The starting design is a 74-residue helical minibinder modelled against a DUF4352 domain-containing protein from Pseudonocardiaceae.

Target sequence: MRMRTAVAIVAASGVVLAGCGMPKVNTGTVSPASAGESSASAGEQTPTPTWGQRYTWKSGLAIEVAPPVACQPSSWASPQNVERAVKVKFTIVNGTGKPYEAAGLAFGNDVQFSGAKAEPVFDSEGACGGGGLDAATVLPDKTYTYEQAYAVGKEKGELQIALQPDFSSDKAVYVGQA

Starting binder: GPPPKEKREIHQILQELLQILYNRMKELNEEEAEELRRILEELVDEMPDPKIKKIAYKEIEVLFKMYEEYKRNQ

Structure prediction before any mutation:
């Protein structure tokens, strides 16, 4: 093994959070998705958001995650042989006062179903859709909606979706049944 | 042209690569980041579909803007 591999092993061992700047989780504000009212408390810690709620980062950027809906992948889907999938609709709400590039939410994601990775499903000709973000710019006070499908287990279970809009923001972690 | 499945797999592979890069970018110095951006843009130049190519360039642009903002605030 080469010296670069040994450095990687040491870095992995340092994952014990010895001051490596781990991103915080759910330090923003959770509110109902309906217009006009926030139920957020004054504290920095908020309840874990779930389907149909709005999560607002400290920057003013917000996301809403709709309840997952079943979709059946076609034989053209990637990955292939997915027995069950759910499609999730995301709405970006740009309260930052400046343009936000939606592609920023394409990075740093972590999606788990019943404690295992939930692979994204791409099926542009099927019910699960083509997935992913496009190159949209979301102007101040505007919204943008996109969908992404995920492969899940055969039985209903817990879906966890982590979202991070930039390196300076905490992770918003949604948890709910799918 | 190739089947739709092949076109979508190429973009999916790029998105997976960018997510891997995202997880490593904070560790990079500016010289390393510039070299990686150059390599990524060269790979995107090889893509045959101009619509996907345009999206891929935008994704790279956004990722490296996020990196620059992060480094500026260090």
């Amino acid at each position: 093994m080469r010296m670069r591999t040994a450095v990687a092993i040491v870095a992995a061992s340092g994952v014990v959070l010895a001051g490596c700047g781990m991103p915080k989780v759910n330090t923003g504000t959770v509110s109902p998705a309906s217009a006009g009212e926030s139920s957020a408390s004054a504290g920095e810690q908020t309840p874990t958001p779930t389907w149909g709620q709005r999560y607002t980062w400290k920057s003013g950027l917000a996301i809403e995650v709709a309840p997952p809906v079943a979709c059946q992948p076609s034989s053209w889907a990637s990955p292939q042989n997915v027995e069950r999938a759910v499609k999730v609709k995301f709405t970006i709400v740009n309260g930052t006062g400046k343009p936000y590039e939606a592609a920023g939410l394409a990075f740093g994601n972590d999606v788990q179903f019943s404690g295992a990775k939930a692979e994204p499903v791409f099926d542009s000709e099927g019910a699960c859709g083509g997935g992913g973000l496009d190159a949209a710019t979301v102007l101040p006070d505007k919204t943008y909606t996109y969908e992404q499908a995920y492969a899940v287990g055969k039985e209903k279970g817990e879906l966890q979706i982590a979202l991070q809009p930039d390196f300076s923001s905490d992770k918003a972690v949604y948890v709910g049944q799918a | 042209g190739p089947p739709p499945k092949e076109k979508r797999e190429i973009h999916q592979i790029l998105q997976e690569l960018l997510q891997i890069l995202y997880n490593r970018m904070k560790e990079l110095n500016e010289e390393e980041a510039e070299e990686l951006r150059r390599i990524l843009e060269e790979l995107v130049d090889e893509m045959p579909d101009p619509k996907i190519k345009k999206i891929a360039y935008k994704e790279i642009e956004v990722l490296f803007k996020m990196y620059e903002e992060y480094k500026r605030n260090q």

The binder lays its first and third helices against a surface made largely of loops. The first helix runs from the target's W76 and F122 to its F107 and F167, while the third reaches the same F107 and F167 and, nearby, E101 and A135. All structures and binding effects here are model predictions, and experiments might show something different.

What happens with Y67F, which removes the hydroxyl from a third-helix tyrosine that only grazes the target's F167?

The mutant ranks about level with the start, which remains the working design. The phenylalanine grazes F167 too, so the hydroxyl seems to add little. A hydrogen bond from the binder's R8 to the backbone of the target's W76 disappears without evident cost.

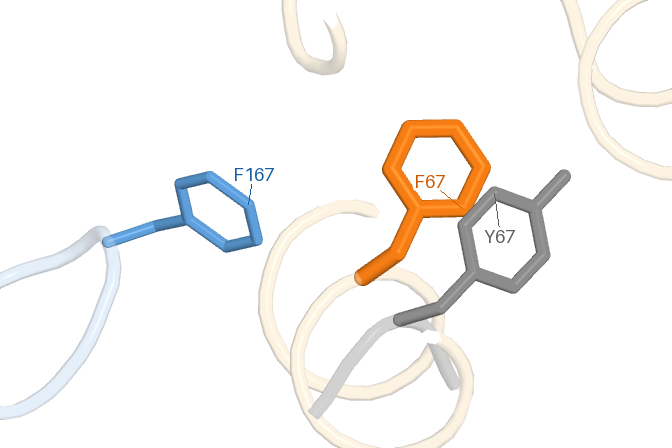
Y67F beside the target's F167, with the old side chain in gray, the new one in orange and target residues in blue. Throughout, dashed lines are the polar contacts of just the one model drawn; the description keeps to bonds found in a majority of the models.

How does M66Y fare, given that this third-helix methionine rests against the target's F107, D166 and F167?

It brings a large predicted loss. The model cannot place the mutant with confidence, so its contacts are unknown. A flexible methionine can bend to fit between aromatic rings, whereas a broad, rigid tyrosine may not.

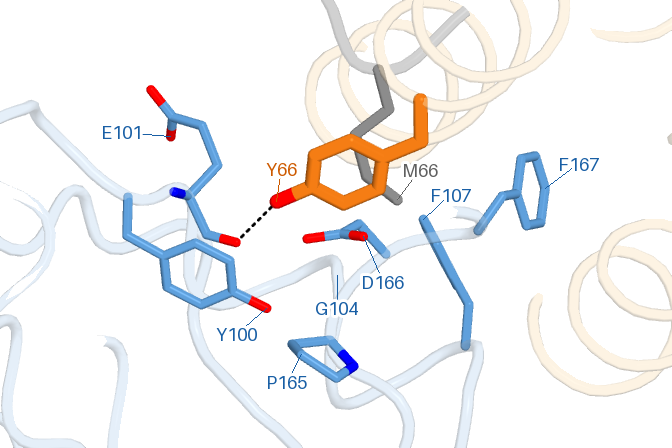
M66Y among the target's G104, F107, D166 and F167.

What about V62L, one turn earlier, where the valine sits against the target's E101 and A103?

This replacement is expected to reduce affinity, and no reliable pose emerges. Leucine is also hydrophobic but reaches farther, so a shortage of room is a plausible cause.

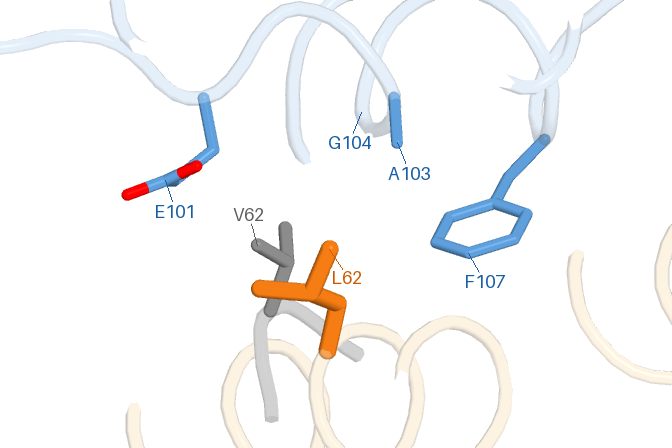
V62L near the target's E101, A103, G104 and F107.

On the first helix, Y22 lies against the target's F107, G108 and F167 and hydrogen-bonds to its Q164. What does Y22S do?

The mutant ranks worse. Serine still touches F107 and forms a hydrogen bond to the G108 backbone, but loses Q164 and F167. The binder shifts, and its L63 meets F167. The new contacts apparently cannot make up for the missing ring and its far-reaching hydroxyl.

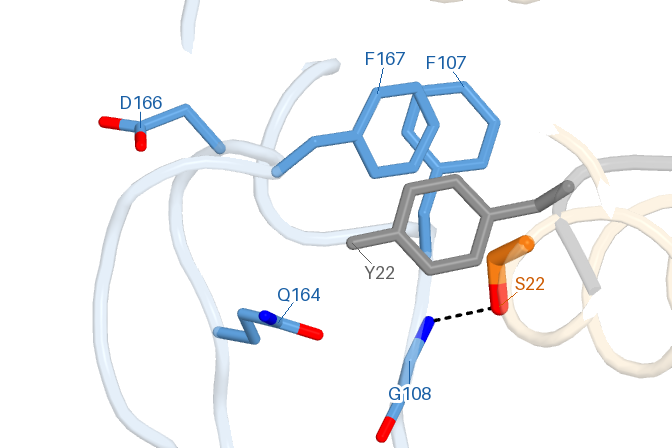
Y22S with the target's F107, G108, Q164 and F167.

And Y22N, which puts an amide in place of that same ring?

The result is a predicted loss. Asparagine touches F107, G108 and F167 but makes no hydrogen bond to Q164. The pose shifts, bringing the binder's L63 to F167 and its R24 and I39 to the target's L17 and I9. Touching the same neighbours is probably no substitute for covering them with an aromatic face.

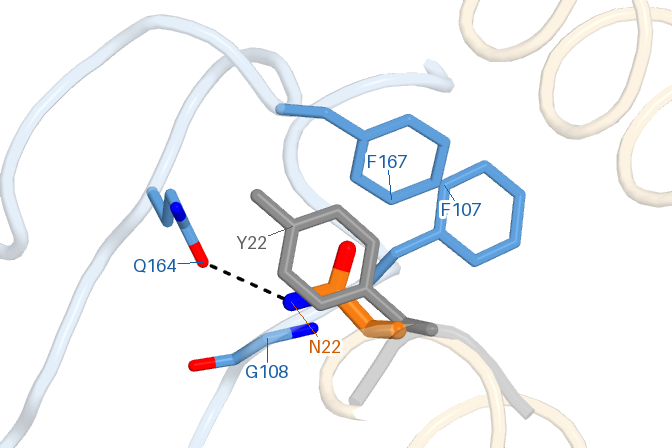
Y22N near the target's F107, G108, Q164 and F167, with the old binder laid onto the new pose.

What follows from I10L, at a first-helix position with no lasting target contact?

The ranking is essentially unchanged, and isoleucine stays. Leucine does not engage the target either, as might be expected of a conservative swap outside the interface.

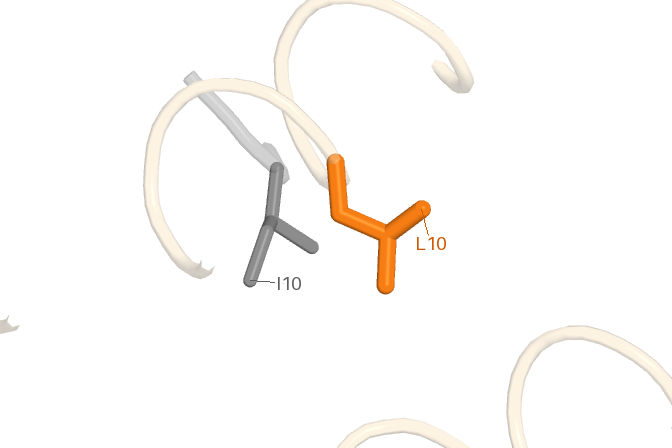
I10L, with no target residue close enough to be drawn.

The binder's neighbouring H11 also lacks a lasting target contact. How does H11L turn out?

It is predicted to stabilize the complex, and this mutant becomes the working design. Leucine settles against the target's L133, as do the binder's I55 and E59, while the binder's Y22 gains a hydrogen bond to the backbone of the target's D166. Replacing a polar ring with a hydrophobic side chain likely helps bury L133 between the first and third helices.

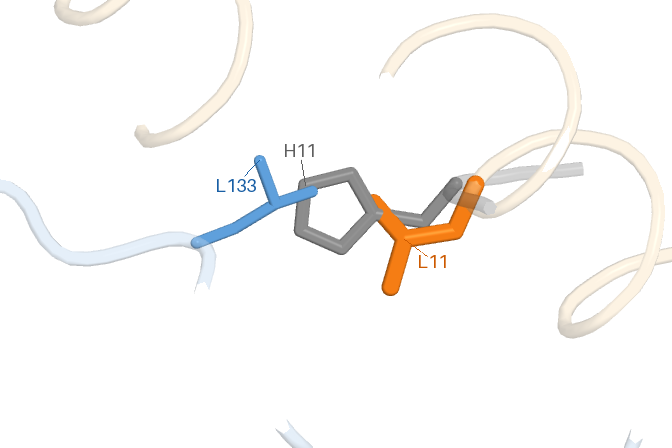
H11L and the target's L133, with the old binder laid onto the new pose.

On the second helix, L43 touches M3 near the target's N-terminus. What is the effect of L43R?

There is no clear predicted change, and the replacement is not kept. Arginine finds no stable partner, while the binder's K5 and R8 pick up contacts with the target's W76 and A77, respectively. The contact with M3 seems dispensable.

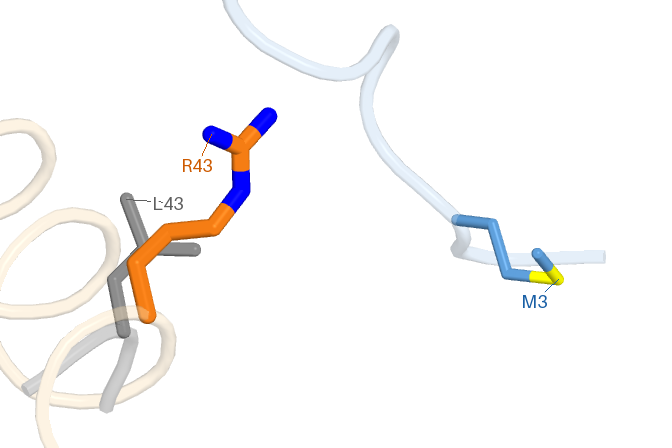
L43R beside the target's M3.

The third helix's E59 lies against the target's A103, F107 and L133 and hydrogen-bonds to the backbone of D134. Where does E59I rank?

It ranks worse than the working design. Isoleucine keeps F107 and L133 but loses A103, and its side chain cannot form a hydrogen bond. The binder's Y22 also loses its bond to the target's Q164. Glutamate may suit this spot because its stem packs while its tip reaches the backbone.

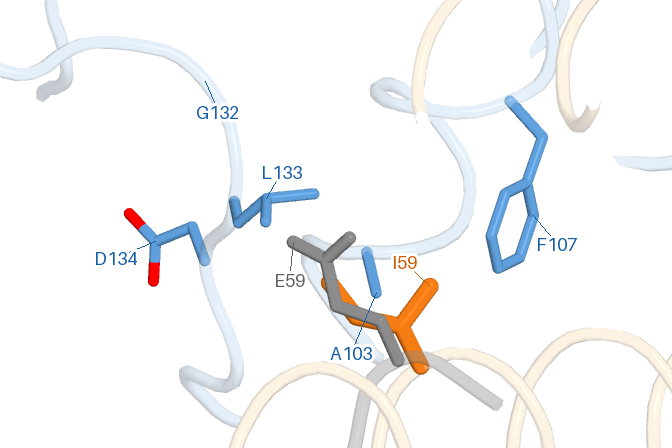
E59I with the target's A103, F107, L133 and D134.

Next door, the binder's K58 forms a salt bridge with the target's E101 and touches its A135. What does K58H change?

Predicted binding stays about the same, and lysine is retained. Histidine keeps the A135 contact, but the salt bridge goes, along with the hydrogen bond from the binder's E59 to the target's D134. Neither seems essential, so losing the D134 bond is unlikely to explain E59I by itself.

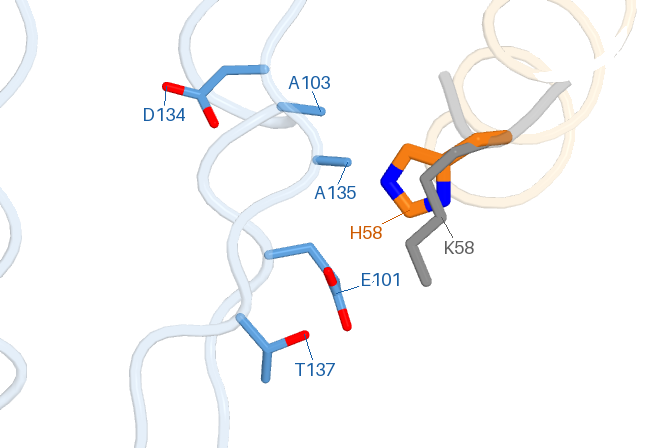
K58H near the target's E101, D134 and A135.

What comes of P3I, in the binder's N-terminal loop, where proline just brushes the target's W76?

The mutant ties, more or less, with the working design and is set aside. Isoleucine brushes the target's S124 instead, and the binder's K58 slips off the target's A135. One marginal contact appears as good as the other.

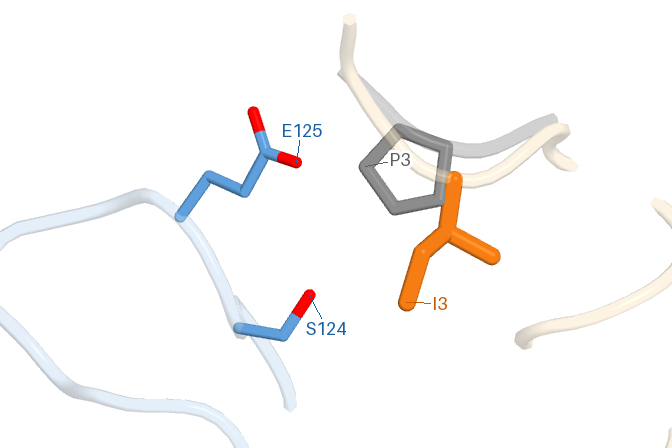
P3I near the target's S124 and E125.

In the working design, the binder's Y22 touches the target's F107, G108, Q164 and F167, with hydrogen bonds to Q164 and the D166 backbone. How does Y22E compare?

It is expected to reduce affinity sharply, and the model offers no dependable pose. Besides removing the ring, glutamate would bring a negative charge next to phenylalanines and the acidic D166, which may add to the penalty.

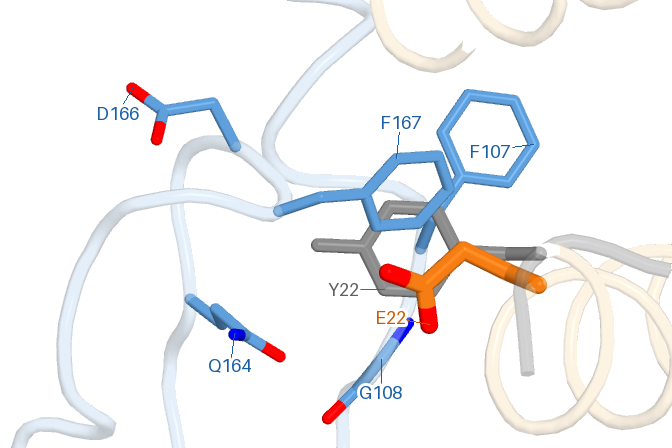
Y22E with the target's F107, G108, Q164, D166 and F167.

What does Y22S do to that same set of contacts, now that the binder carries H11L?

This time the predicted loss is large. Serine touches F107 and F167 and bonds to the G108 backbone, but the hydrogen bonds to Q164 and D166 are gone. The pose shifts again, and the binder's L63 meets F167. The steeper drop may reflect the tyrosine having more to lose in this design.

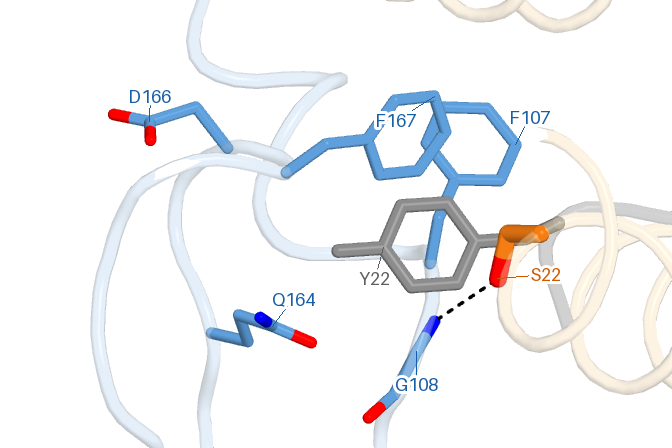
Y22S in the H11L design, with the target's F107, G108, Q164, D166 and F167.

And Y22A, which trims the same tyrosine to a methyl group?

It is predicted to destabilize the complex. Alanine touches F107 and F167, and the binder's L63 again reaches F167, but the tyrosine's hydrogen bonds are lost. Small polar, acidic and small nonpolar replacements all fall short here, suggesting that the site needs tyrosine's bulk and reach.

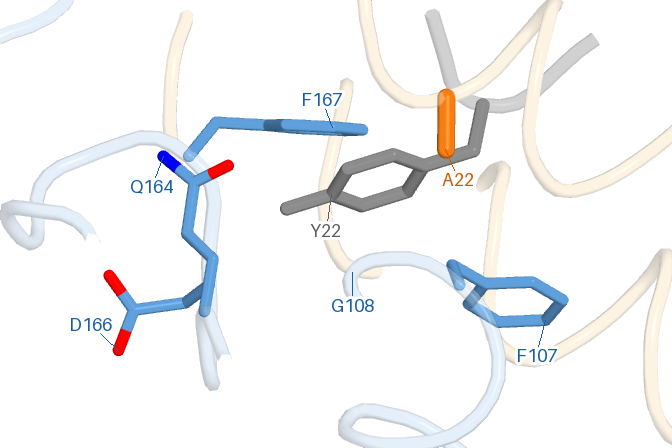
Y22A with the target's F107, G108, Q164 and F167.

Farther along the first helix, E27 has no consistent target partner. What happens with E27N?

The ranking hardly moves, so glutamate remains. Asparagine only skims the target's C20, and charge seems to matter little at this outlying position.

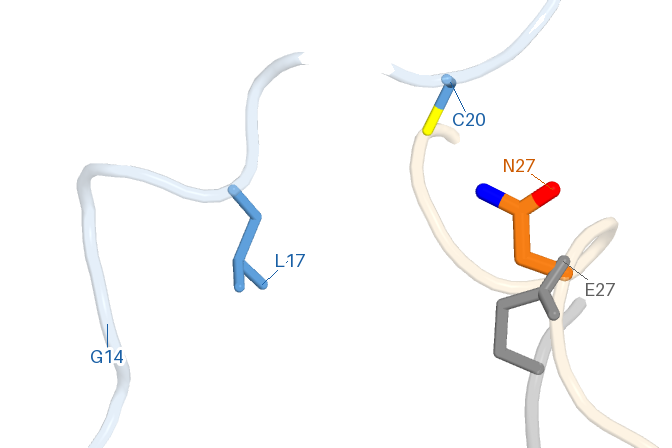
E27N near the target's G14, L17 and C20.

How about K26Q, where the binder's lysine leans on the target's F167?

No real gain or loss is predicted, and the working design stands. Glutamine leans on F167 as well, which suggests that the contact relies on the side chain's carbon stem more than its charge.

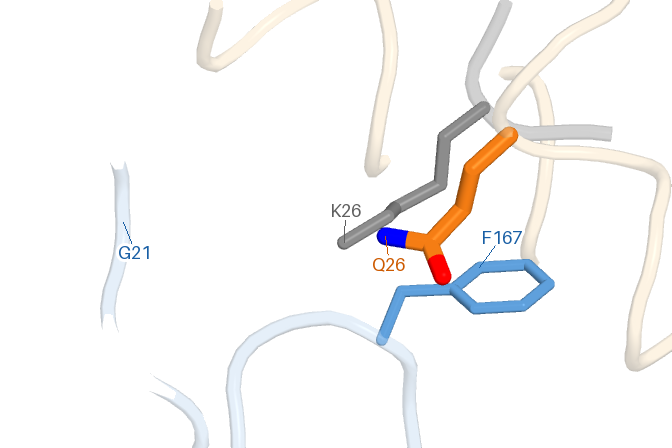
K26Q with the target's G21 and F167.

The second helix's E42 forms a salt bridge with the target's R2. What is the result of E42S?

Expected affinity is about the same, and the replacement is not carried forward. Serine holds no regular contact with the target. Like L43R, this implies that the target's N-terminus contributes little.

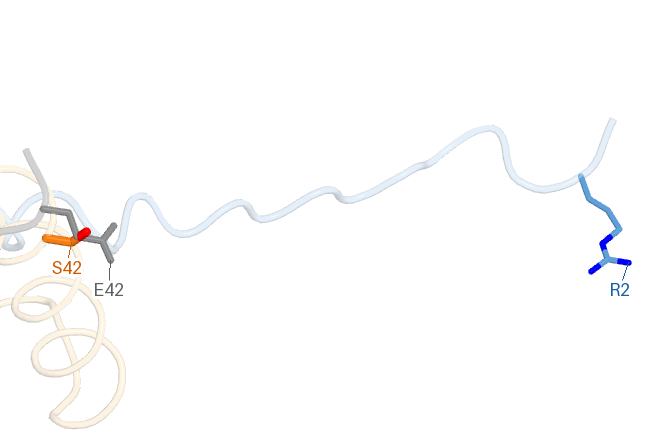
E42S beside the target's R2.

Near the start of the first helix, R8 now makes only glancing contact with the target's W76, S78, F122, D123 and S124. What does R8N do?

It yields a predicted gain and joins the working design. Asparagine nestles against F122, D123 and S124, hydrogen-bonding to the backbones of W76, F122 and S124 and to the S124 side chain. The binder's P4 and K5 settle on the target's W76, and P4 also on its E125, although the binder's Y22 gives up its bond to the D166 backbone. A short amide that both donates and accepts hydrogen bonds probably fits between these loops better than a long arginine.

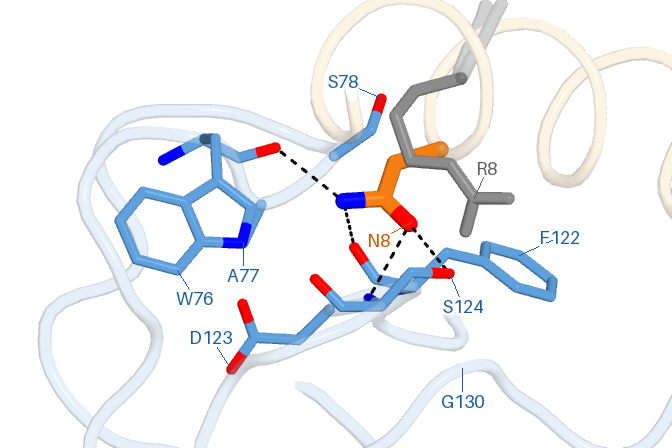
R8N among the target's W76, S78, F122, D123 and S124.

The best design overall is H11L/R8N, which ranks far better than the start and has a confidently predicted interface.

Final binder: GPPPKEKNEILQILQELLQILYNRMKELNEEEAEELRRILEELVDEMPDPKIKKIAYKEIEVLFKMYEEYKRNQ

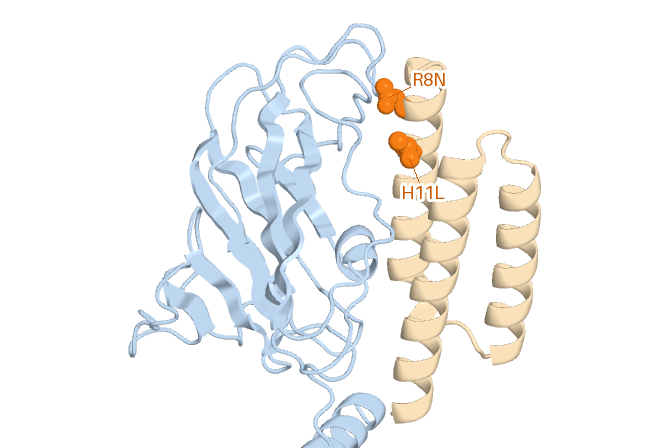
The final complex, with the target in pale blue, the binder in pale orange and the side chains of H11L/R8N as orange spheres.

What, then, does this target want from a binder?

The predictions favor a close fit around the target's F107 and F167. At binder position 22 they prefer tyrosine, whose ring covers both while its hydroxyl reaches the target's Q164. They prefer flexible methionine at 66 and compact valine at 62, with the binder's L18, L63 and Y70 completing the patch. At 59, glutamate outranks isoleucine.

Toward the other end of the interface, they favor a short amide at binder position 8 to pair with the backbone of the target's loops. Position 11 suits a hydrophobic leucine, which first contacts the target's L133 and in the final model rests on its F122, with the binder's L14 and Q15 covering L133.

The changes to avoid are a small or acidic residue at 22, leucine at 62, tyrosine at 66 and isoleucine at 59. Binder positions 3, 10, 26, 27, 42, 43, 58 and 67 each tolerate the replacement tried, and the salt bridges to the target's E101 and R2 appear to count for little in predicted binding.